A leucine on one of the target's helices sits among the loops of an antibody Fv, touched by both its heavy and light chains. The target is an Arm DNA-binding domain-containing protein, possibly just one domain of it. All structures and binding effects described here come from computation and have not been measured in a laboratory.

Target sequence: MIELSNRPTRAKRIVVVQLKDKKPEPFRTCPEIYLKYDKEKIGICLNALWNALAKDGCYENKKCKISYQNIEQLKTLVWE

Starting Fv: VH: EVQLQQSGPELVKPGASVKVSCKASGYDFTFDFIYWVKQNHGESLEWIAYIYTYYGKAFYNQKFQGKATVTLDKSSSTAFMHLNSLTSEDSAVYYCARLDDGTLFWGQGTLVTVSA VL: QAVVTQESALTTSPGETVTLTCRSSTGAITDDYLVNWVQEKPDHLFSGLIGVTSRRNPGVPARFSGSLTGDKAVLTITGAQTEDEAIYFCALLKHGYAVFGGGTKLTVL

Computed backbone of the complex, before any changes:
């Protein structure tokens, strides 16, 4: 299965967080998310988020969507 | 290799202001958290503030509100800390530190000496 | 306002295992604190050792490990070396604030 080929490598990736009804926000790595938002705002703790992103490259709950993105593709993302 | 280069030592009089710079080299700091820390004479460390460079959003230690202001110049990949109304209690070494993947990478420090 | 408490000083010998602790006045230190351990060597040389409780910074020797034990954060040096003589700070990094402990002076004799 080639699911991992759909995710950027660690050297070129960033993490994008989109809170419900908000614009997507970039972070360099997952720990940094929790310096701007507490765990309650995100709805998932850091270790669980790492596990989800390692598996699927993306995560979603009622509060947000979080995904690894290629830093070079950031300018082409639709921020709507 | 990311490096943080801080501005040089400052010798200033009471009541003056000082602006310490922290320049990131080796990469664009667009998505960084930059911390500012004071090292007192007794060797203790006090957190002053941190700033998320993408939005320019800063968080301050309440003790330093009104004393310190953190700003950015994104075009030069430089963070700044402005200290106002200096007294001898502000004499210290001031550090910037970058958080990368959850760990801190430290600048070399800036000695500020407030002397009459 | 959290107060972070560390041992003021510890003495060990080369080859021994030493444990430094870090406690918060506000309660147990959990994994949502981005616990950092920082080494200060003479002339104010600061180096980040560990972040996110247990993640070693690149280039940091494997003898340094971090963990949470009970209510506290712990730095363990397994097989201490004479060059490990330094002051070690823990830092709790969280949304909206950060706080440093008072530092532990480690002597290796």
């Amino acid at each position: 299965m080639i699911e991992l080929s759909n995710r950027p490598t660690r050297a070129k990736r960033i993490v994008v967080v989109q809170l419900k009804d908000k614009k997507p926000e970039p972070f360099r790595t997952c720990p940094e998310i929790y310096l701007k938002y507490d765990k309650e705002k995100i709805g998932i703790c850091l270790n669980a988020l790492w596990n989800a992103l390692a598996k699927d490259g993306c995560y979603e709950n009622k509060k947000c969507k979080i995904s690894y993105q290629n830093i070079e593709q950031l300018k082409t993302l639709v921020w709507e | 290799e990311v490096q943080l280069q801080q501005s040089g030592p400052e010798l200033v009089k009471p009541g003056a202001s000082v602006k310490v710079s922290c320049k990131a080299s080796g990469y664009d700091f667009t998505f960084d958290f930059i911390y500012w820390v004071k090292q007192n004479h007794g060797e203790s460390l006090e957190w002053i503030a941190y700033i998320y460079t993408y939005y320019g959003k800063a968080f301050y230690n309440q003790k330093f509100q009104g004393k310190a202001t953190v700003t950015l110049d994104k075009s030069s990949s430089t963070a700044f800390m402005h200290l106002n109304s200096l007294t001898s209690e502000d004499s210290a070494v001031y550090y910037c530190a970058r958080l990368d993947d959850g760990t801190l990478f430290w600048g070399q420090g800036t000695l500020v000496t407030v002397s009459a | 306002q959290a107060v972070v408490t560390q041992e003021s000083a510890l003495t060990t010998s080369p080859g021994e295992t030493v444990t430094l602790t870090c406690r918060s006045s506000t309660g147990a230190i959990t994994d949502d604190y981005l616990v950092n351990w920082v080494q200060e060597k003479p002339d104010h040389l600061f180096s980040g050792l560990i972040g996110v409780t247990s993640r070693r910074n690149p280039g940091v020797p494997a003898r340094f490990s971090g963990s949470l034990t009970g209510d506290k954060a712990v730095l363990t040096i397994t097989g201490a070396q004479t060059e490990d003589e330094a002051i070690y700070f823990c830092a709790l990094l969280k949304h909206g604030y950060a706080v440093f402990g008072g530092g532990t002076k480690l002597t290796v004799l």

Numbering runs sequentially along each chain, not by an antibody scheme. Binder residues are marked heavy or light, and all others belong to the target.

The leucine is Leu35, on a helix that also presents Pro31, Glu32 and Lys36. Nearby are a strand carrying Glu25, Pro26 and Phe27 and a loop carrying Arg28 and Thr29. Each round makes one or more swaps in the template, the best design up to that point.

## Round 1

In comparison to the starting template, the binder carrying heavy Phe31 to Tyr, Tyr52 to Phe and Lys57 to Glu shows a predicted gain in affinity. In CDR-H2, heavy Lys57 had no steady partner, whereas the glutamate forms a salt bridge with target Lys36. Heavy Phe52 gives up the tyrosine's hydrogen bond to the Pro26 backbone, but keeps Phe27 and adds Lys36. In CDR-H1, heavy Tyr31 stays against Pro26 and Arg28, trading Ile71 and Leu74 for Ile14. The new charge pair is a plausible cause, though no swap is isolated. All three carry forward.

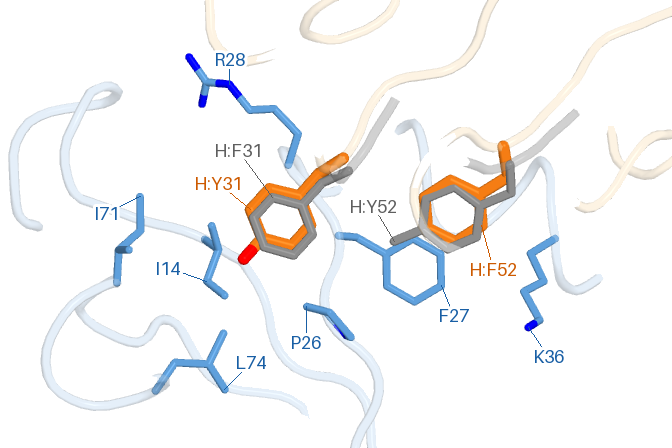
Heavy Phe31 to Tyr and Tyr52 to Phe near target Pro26, Phe27, Arg28 and Lys36, with old side chains gray, new ones orange and target residues blue. Throughout, dashed lines are the polar contacts of just the one model drawn; only those that persist from model to model count as bonds in the text.

## Round 2

The binder with heavy Tyr54 to His, light Leu34 to Arg and light Lys94 to Arg is predicted to underperform the template badly. It cannot be placed reliably, so its contacts are unknown. In the template, heavy Tyr54 rests on Pro26, light Leu34 covers Pro31 and Leu35, and light Lys94 only grazes Tyr34 and Leu35. A charged arginine may suit the nonpolar patch under light Leu34 poorly, but any of the swaps could contribute.

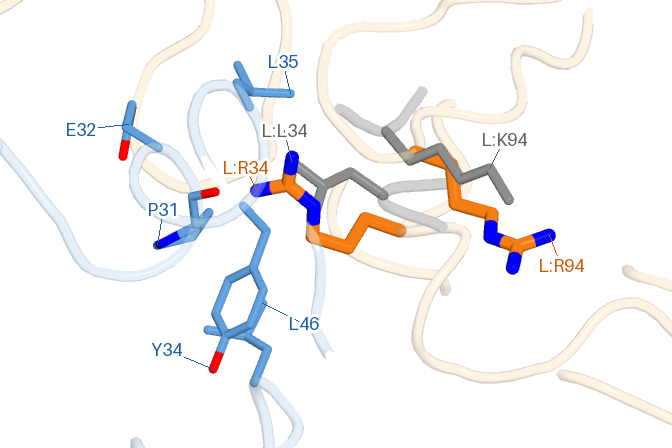
Light Leu34 to Arg and Lys94 to Arg, laid onto the template's pose, near target Pro31, Tyr34 and Leu35.

## Round 3

Given heavy Tyr35 to His, Leu99 to Ala and Asp101 to Glu, the variant is expected to fall far short of the template. Heavy His35 hardly reaches the target's Leu35, which the tyrosine lay against. In CDR-H3, heavy Ala99 is too short to keep the leucine's close contact with Glu32 and Leu35. Heavy Glu101 retains the backbone hydrogen bond to Glu32 but loses the one to Thr29. Thinner cover over target Leu35 may explain part of the loss.

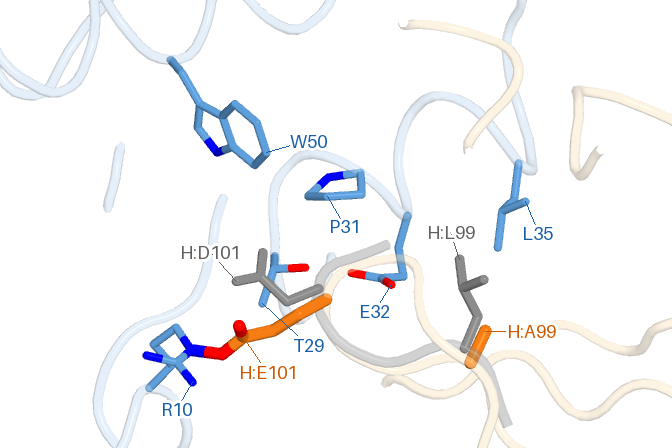
Heavy Asp101 to Glu and Leu99 to Ala near target Thr29, Glu32 and Leu35.

## Round 4

Relative to the template, the binder carrying heavy Gly102 to Phe shows a predicted loss of affinity. The glycine only brushes Pro31 and Glu32, while the ring settles against Thr29, Pro31 and Trp50. Its neighbours give ground, however: heavy Leu99 leaves Glu32, and heavy Asp101 loses its backbone bond to Thr29. CDR-H3 may depend on the small size or backbone freedom of glycine here.

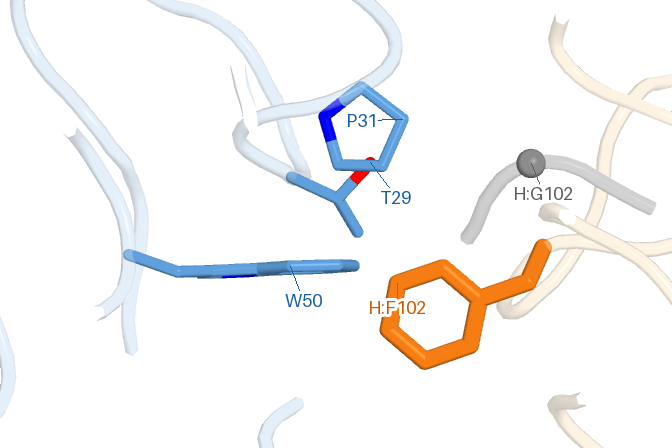
Heavy Gly102 to Phe beside target Thr29, Pro31 and Trp50.

## Round 5

The binder with heavy Thr103 to Lys is predicted to outbind the template. Neither side chain at this CDR-H3 position touches the target steadily. Elsewhere, heavy Asp101 loses its backbone bond to Thr29 and light Val52 leaves Leu46, so the contacts do not explain the gain. This variant becomes the template.

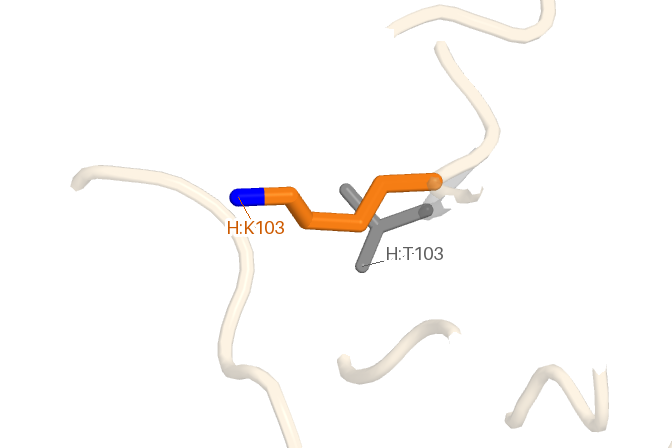
Heavy Thr103 to Lys, with no target residue close enough to be drawn.

## Round 6

Given heavy Asp28 to Lys, Phe52 to Tyr and Gly102 to Glu, the variant is expected to bind far more weakly than the template. Heavy Tyr52 recovers its hydrogen bond to the Pro26 backbone but leaves Lys36. Heavy Glu102 makes a salt bridge with Arg10 and hydrogen bonds to Thr29 and Glu32. Against this, heavy Lys28 loses the aspartate's backbone bond to Arg28, and heavy Leu99 comes away from Leu35. The added polar contacts apparently fail to offset these losses or the replacement of glycine.

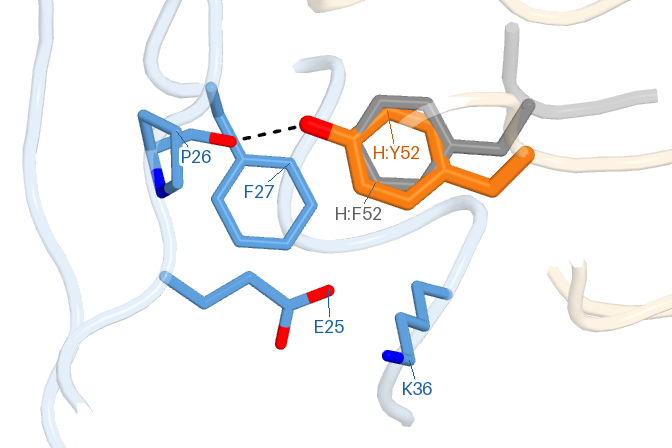
Heavy Phe52 to Tyr near target Glu25, Pro26, Phe27 and Lys36.

## Round 7

In comparison to the template, the binder carrying heavy Tyr35 to His, light Arg55 to Ile and light Gly96 to Glu shows a large predicted loss of affinity. Its position on the target is uncertain. In the template, light Arg55 of CDR-L2 lies against Trp50, close to the like-charged Arg10, while heavy Tyr35 and, faintly, light Gly96 touch Leu35. Losing the arginine's contact with the indole, or putting a charge beside Leu35, could each be costly.

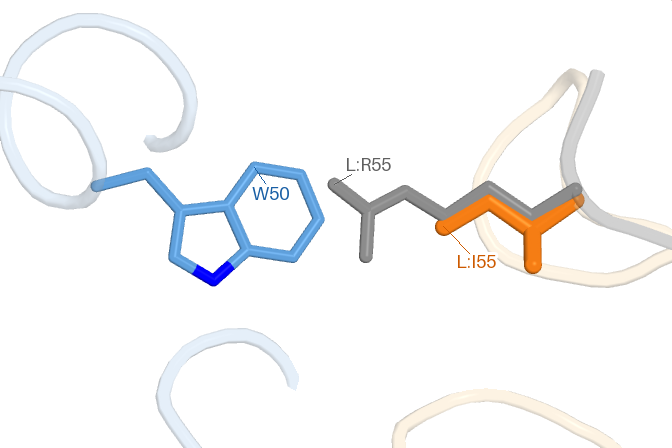
Light Arg55 to Ile beside target Trp50.

## Round 8

The binder with heavy Phe52 to Thr and light Asp31 to Tyr is predicted to underperform the template by a wide margin. The small threonine loses the ring's contacts with Phe27 and Lys36. In CDR-L1, light Tyr31 merely skims Asn47, to which the aspartate was hydrogen bonded. Both swaps remove an interaction, and their costs cannot be separated.

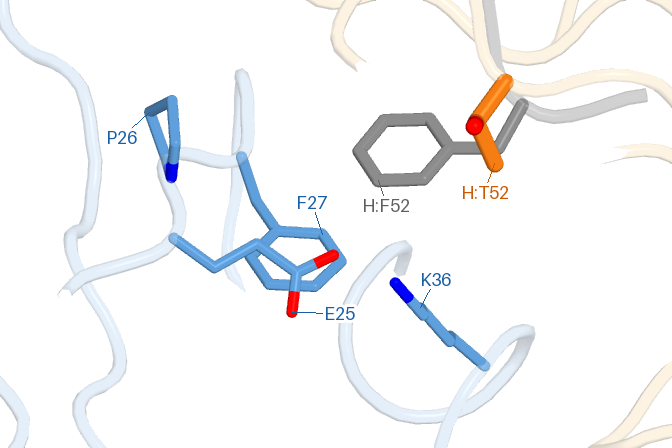
Heavy Phe52 to Thr near target Phe27 and Lys36.

## Round 9

Given heavy Asp101 to Leu, the variant is expected to fall short of the template in binding. The leucine still leans on Thr29, but the backbone hydrogen bond to Glu32 disappears, and heavy Phe59 loses touch with Lys36. A short acidic side chain probably suits this polar spot better, since Arg10 is nearby and pairs with heavy Asp101 in the starting design.

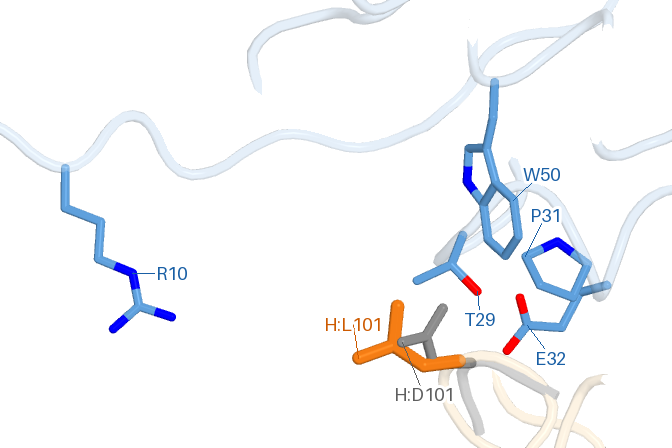
Heavy Asp101 to Leu near target Arg10, Thr29 and Glu32.

## Round 10

Compared with the template, the binder carrying heavy Glu57 to Trp shows a steep predicted drop in affinity. The salt bridge with Lys36 is gone and the Fv shifts on the target, leaving the indole in faint contact with Val78 and Glu80. Heavy Phe52 and Phe59 also lose Lys36, and heavy Tyr55 loses Glu25. This single swap suggests that the glutamate anchors CDR-H2, although the bulk of tryptophan may add to the damage.

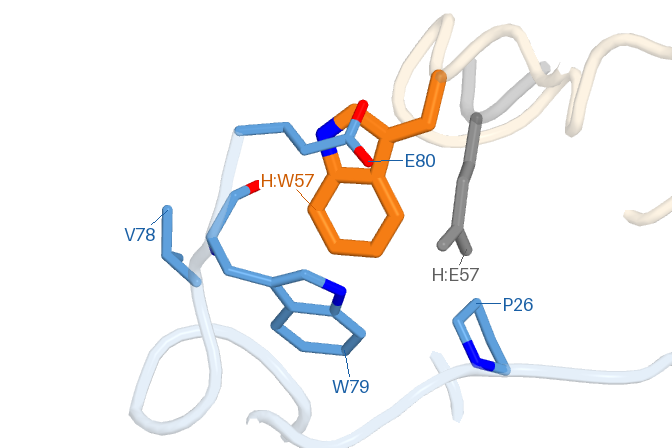
Heavy Glu57 to Trp, with the old binder laid onto the new pose, near target Val78 and Glu80.

## Round 11

The binder with heavy Gly102 to Asn and light Arg55 to Lys is predicted to bind much less well than the template. Heavy Asn102 gains a hydrogen bond to Thr29 and rests on Pro31, but heavy Leu99 loses both Glu32 and Leu35, echoing the earlier replacements of this glycine. Light Lys55 keeps the positive charge yet loses Trp50, perhaps because it lacks arginine's flat guanidinium group.

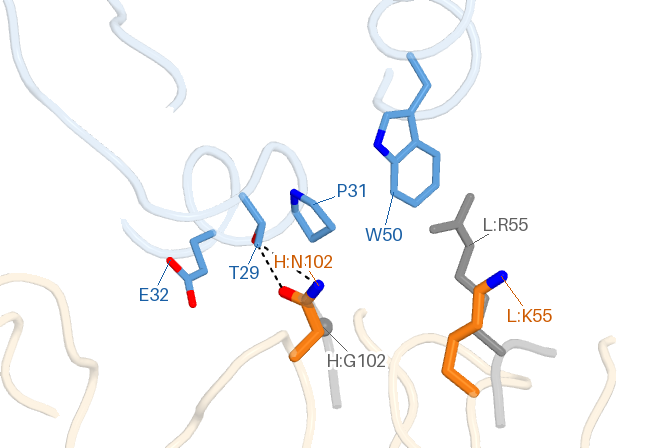
Heavy Gly102 to Asn and light Arg55 to Lys near target Thr29, Pro31 and Trp50.

## Round 12

Given heavy Phe33 to Val and Tyr55 to Asp, the variant is expected to surpass the template in binding. Heavy Asp55 trades the tyrosine's contact with Glu25 for a salt bridge to Lys36, though its charge now lies close to that glutamate. In CDR-H1, heavy Val33 keeps Glu32 but releases Phe27 and Leu35. Heavy Phe52 now reaches Glu32 and Leu35, possibly using the vacated space. The extra charge pair, the repacking or both may be responsible, and both swaps carry forward.

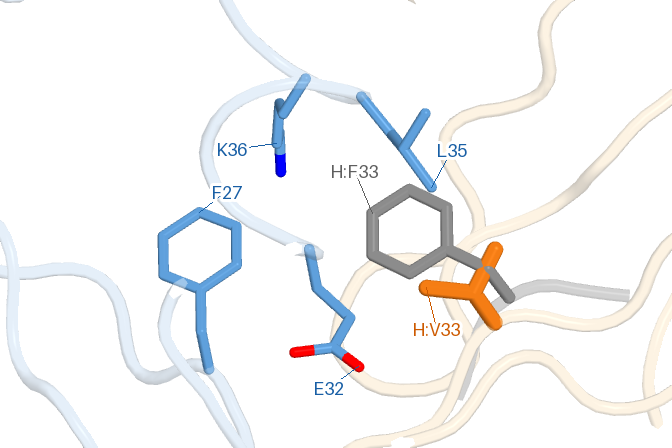
Heavy Phe33 to Val near target Phe27, Glu32, Leu35 and Lys36.

## Round 13

In comparison to the template, the binder carrying heavy Tyr35 to Val shows essentially no change in predicted affinity. The valine cannot reach target Leu35, while heavy Asp100 gains a salt bridge with Arg28 and light Val52 meets Pro31. The tyrosine seems dispensable in this template, which cautions against blaming its replacement alone for rounds 3 and 7. The template is unchanged.

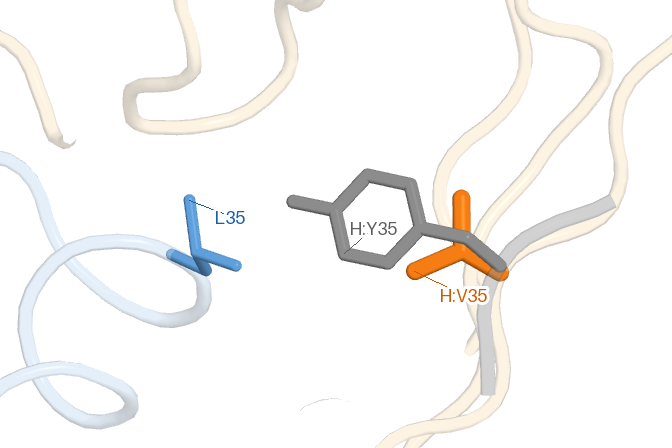
Heavy Tyr35 to Val beside target Leu35.

## Round 14

The binder with heavy Tyr50 to Phe and light Leu34 to Asp is predicted to underperform the template. In CDR-H2, heavy Phe50 still lies against Leu35 but has no hydroxyl to bond with its backbone. Light Asp34 loses the leucine's contacts with Pro31 and Leu35, as might be expected of a short, charged group facing nonpolar side chains. Either loss could account for the result.

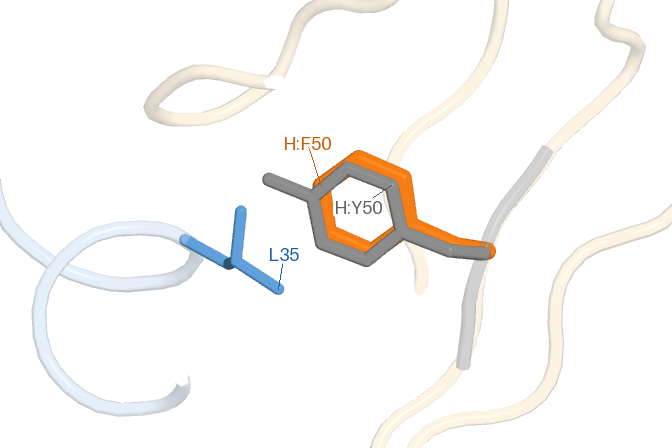
Heavy Tyr50 to Phe beside target Leu35.

## Round 15

Given heavy Asp32 to Trp, Tyr50 to Ser and Asp101 to Asn, the variant is expected to bind more weakly than the template. Heavy Trp32 finds no partner, where the aspartate was marginally in touch with Arg28. Heavy Ser50 loses both the ring contact and the hydrogen bond with Leu35. Heavy Asn101 preserves the backbone bonds to Thr29 and Glu32, but being neutral it cannot keep the salt bridge that the aspartate makes with Arg10 in this template. The last two swaps are the likelier causes.

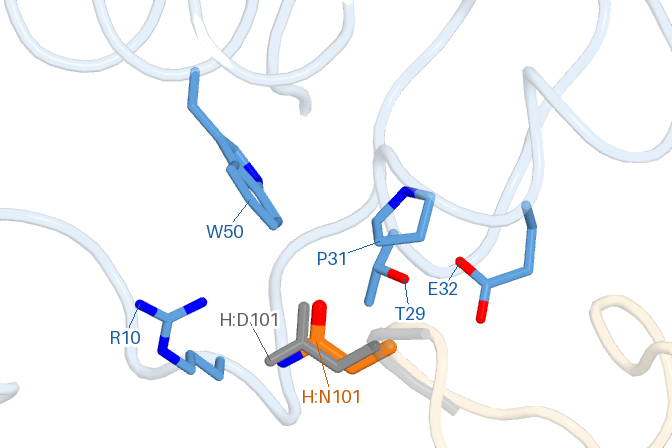
Heavy Asp101 to Asn near target Arg10, Thr29 and Glu32.

## Round 16

Relative to the template, the binder carrying heavy Tyr31 to Asn, heavy Asp100 to Arg and light Val52 to Thr shows a large predicted loss of affinity. Heavy Asn31 stays by Pro26 and Arg28, adding Phe27 and a backbone bond to Arg28, but loses the ring's contacts with Ile14 and Leu74. Heavy Arg100 exchanges a like-charge approach to Glu32 for one to Arg28. Light Thr52 keeps Trp50. Lost nonpolar contact and crowded positive charge are both plausible costs.

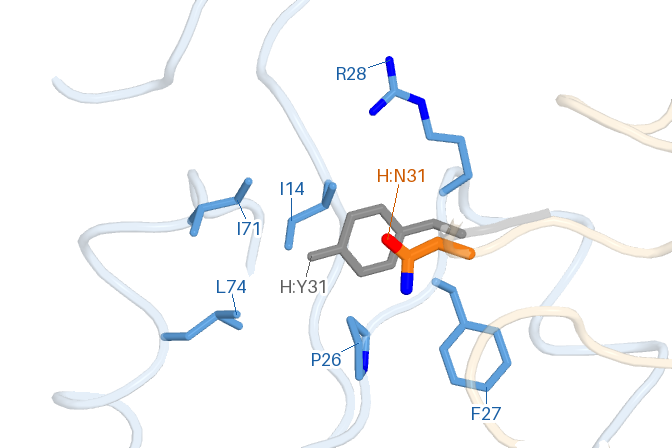
Heavy Tyr31 to Asn near target Ile14, Pro26, Arg28 and Leu74.

## Round 17

The binder with heavy Tyr31 to Glu and light Gly96 to Leu is predicted to trail the template by far. No dependable binding arrangement emerges. A carboxylate would replace the ring that spans Ile14, Pro26, Arg28 and Leu74, a largely nonpolar surface. In CDR-L3, a leucine might also crowd the spot where glycine just reaches Leu35.

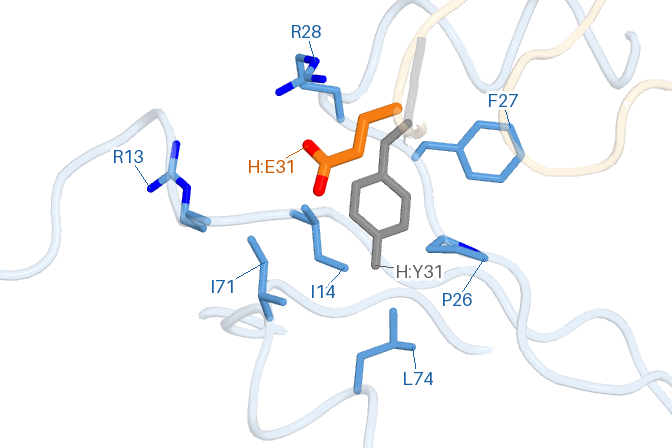
Heavy Tyr31 to Glu, laid onto the template's pose, near target Ile14, Pro26, Arg28 and Leu74.

## Round 18

Given heavy Asp55 to Tyr, Asp101 to Phe and Gly102 to Tyr, the variant is expected to fall short of the template. Heavy Tyr55 rests on Glu25 and Pro26 but forfeits the salt bridge to Lys36. Heavy Phe101 reaches Pro31 and Trp50, at the cost of the Arg10 salt bridge and the backbone bonds to Thr29 and Glu32. Heavy Tyr102 makes no lasting contact, and heavy Leu99 leaves Leu35. The added rings appear not to repay the lost charge pairs.

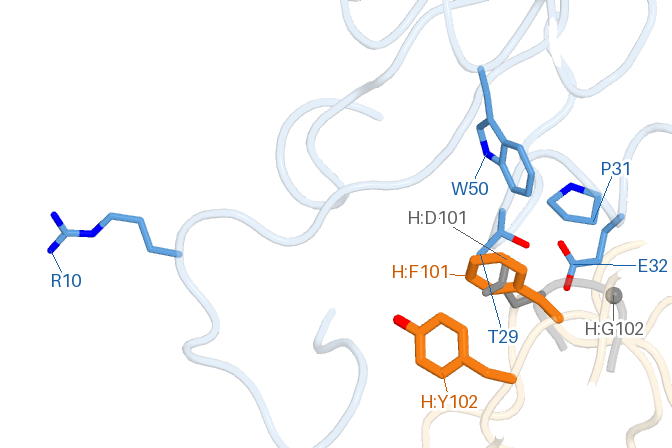
Heavy Asp101 to Phe and Gly102 to Tyr near target Arg10, Thr29, Pro31, Glu32 and Trp50.

## The resulting design

The best design is the one from round 12, predicted to bind far better than the start, with a confidently modelled interface. It carries heavy Phe31 to Tyr, Phe33 to Val, Tyr52 to Phe, Tyr55 to Asp, Lys57 to Glu and Thr103 to Lys.

Final Fv: VH: EVQLQQSGPELVKPGASVKVSCKASGYDFTYDVIYWVKQNHGESLEWIAYIFTYDGEAFYNQKFQGKATVTLDKSSSTAFMHLNSLTSEDSAVYYCARLDDGKLFWGQGTLVTVSA VL: QAVVTQESALTTSPGETVTLTCRSSTGAITDDYLVNWVQEKPDHLFSGLIGVTSRRNPGVPARFSGSLTGDKAVLTITGAQTEDEAIYFCALLKHGYAVFGGGTKLTVL

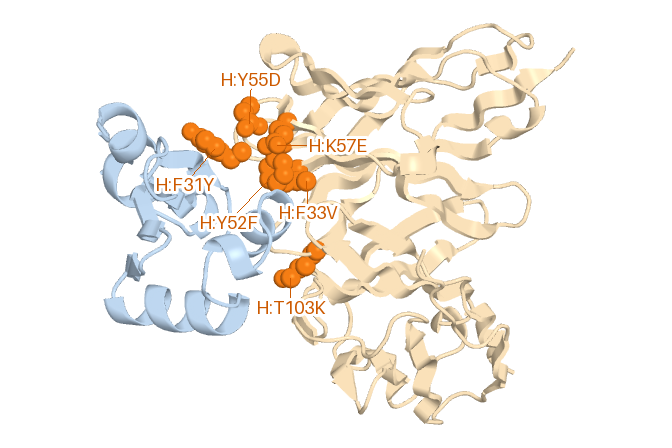
The whole final complex, with the target pale blue, the binder pale orange and side chains that differ from the start as orange spheres.

## What the target wants

The predictions favor acidic side chains facing target Lys36, at heavy 57 and probably heavy 55, and an aspartate at heavy 101 near Arg10 and Thr29. Single swaps support heavy Glu57, Asp101 and Gly102, as well as Lys103, whose benefit is unexplained.

Combined swaps point less directly to nonpolar cover over target Leu35 from heavy Tyr50, Phe52 and Leu99 and light Leu34, with the heavy Tyr50 hydroxyl bonded to the target backbone. They also favor a ring at heavy 31 against Pro26 and Arg28, and light Arg55 against Trp50. Heavy 33 and 35 each tolerate valine.

The predictions argue against new charges beside Leu35, nonpolar replacements for the anchoring acids, and any of the tested side chains at heavy 102, where added contacts repeatedly coincide with a loosened hold by heavy Leu99.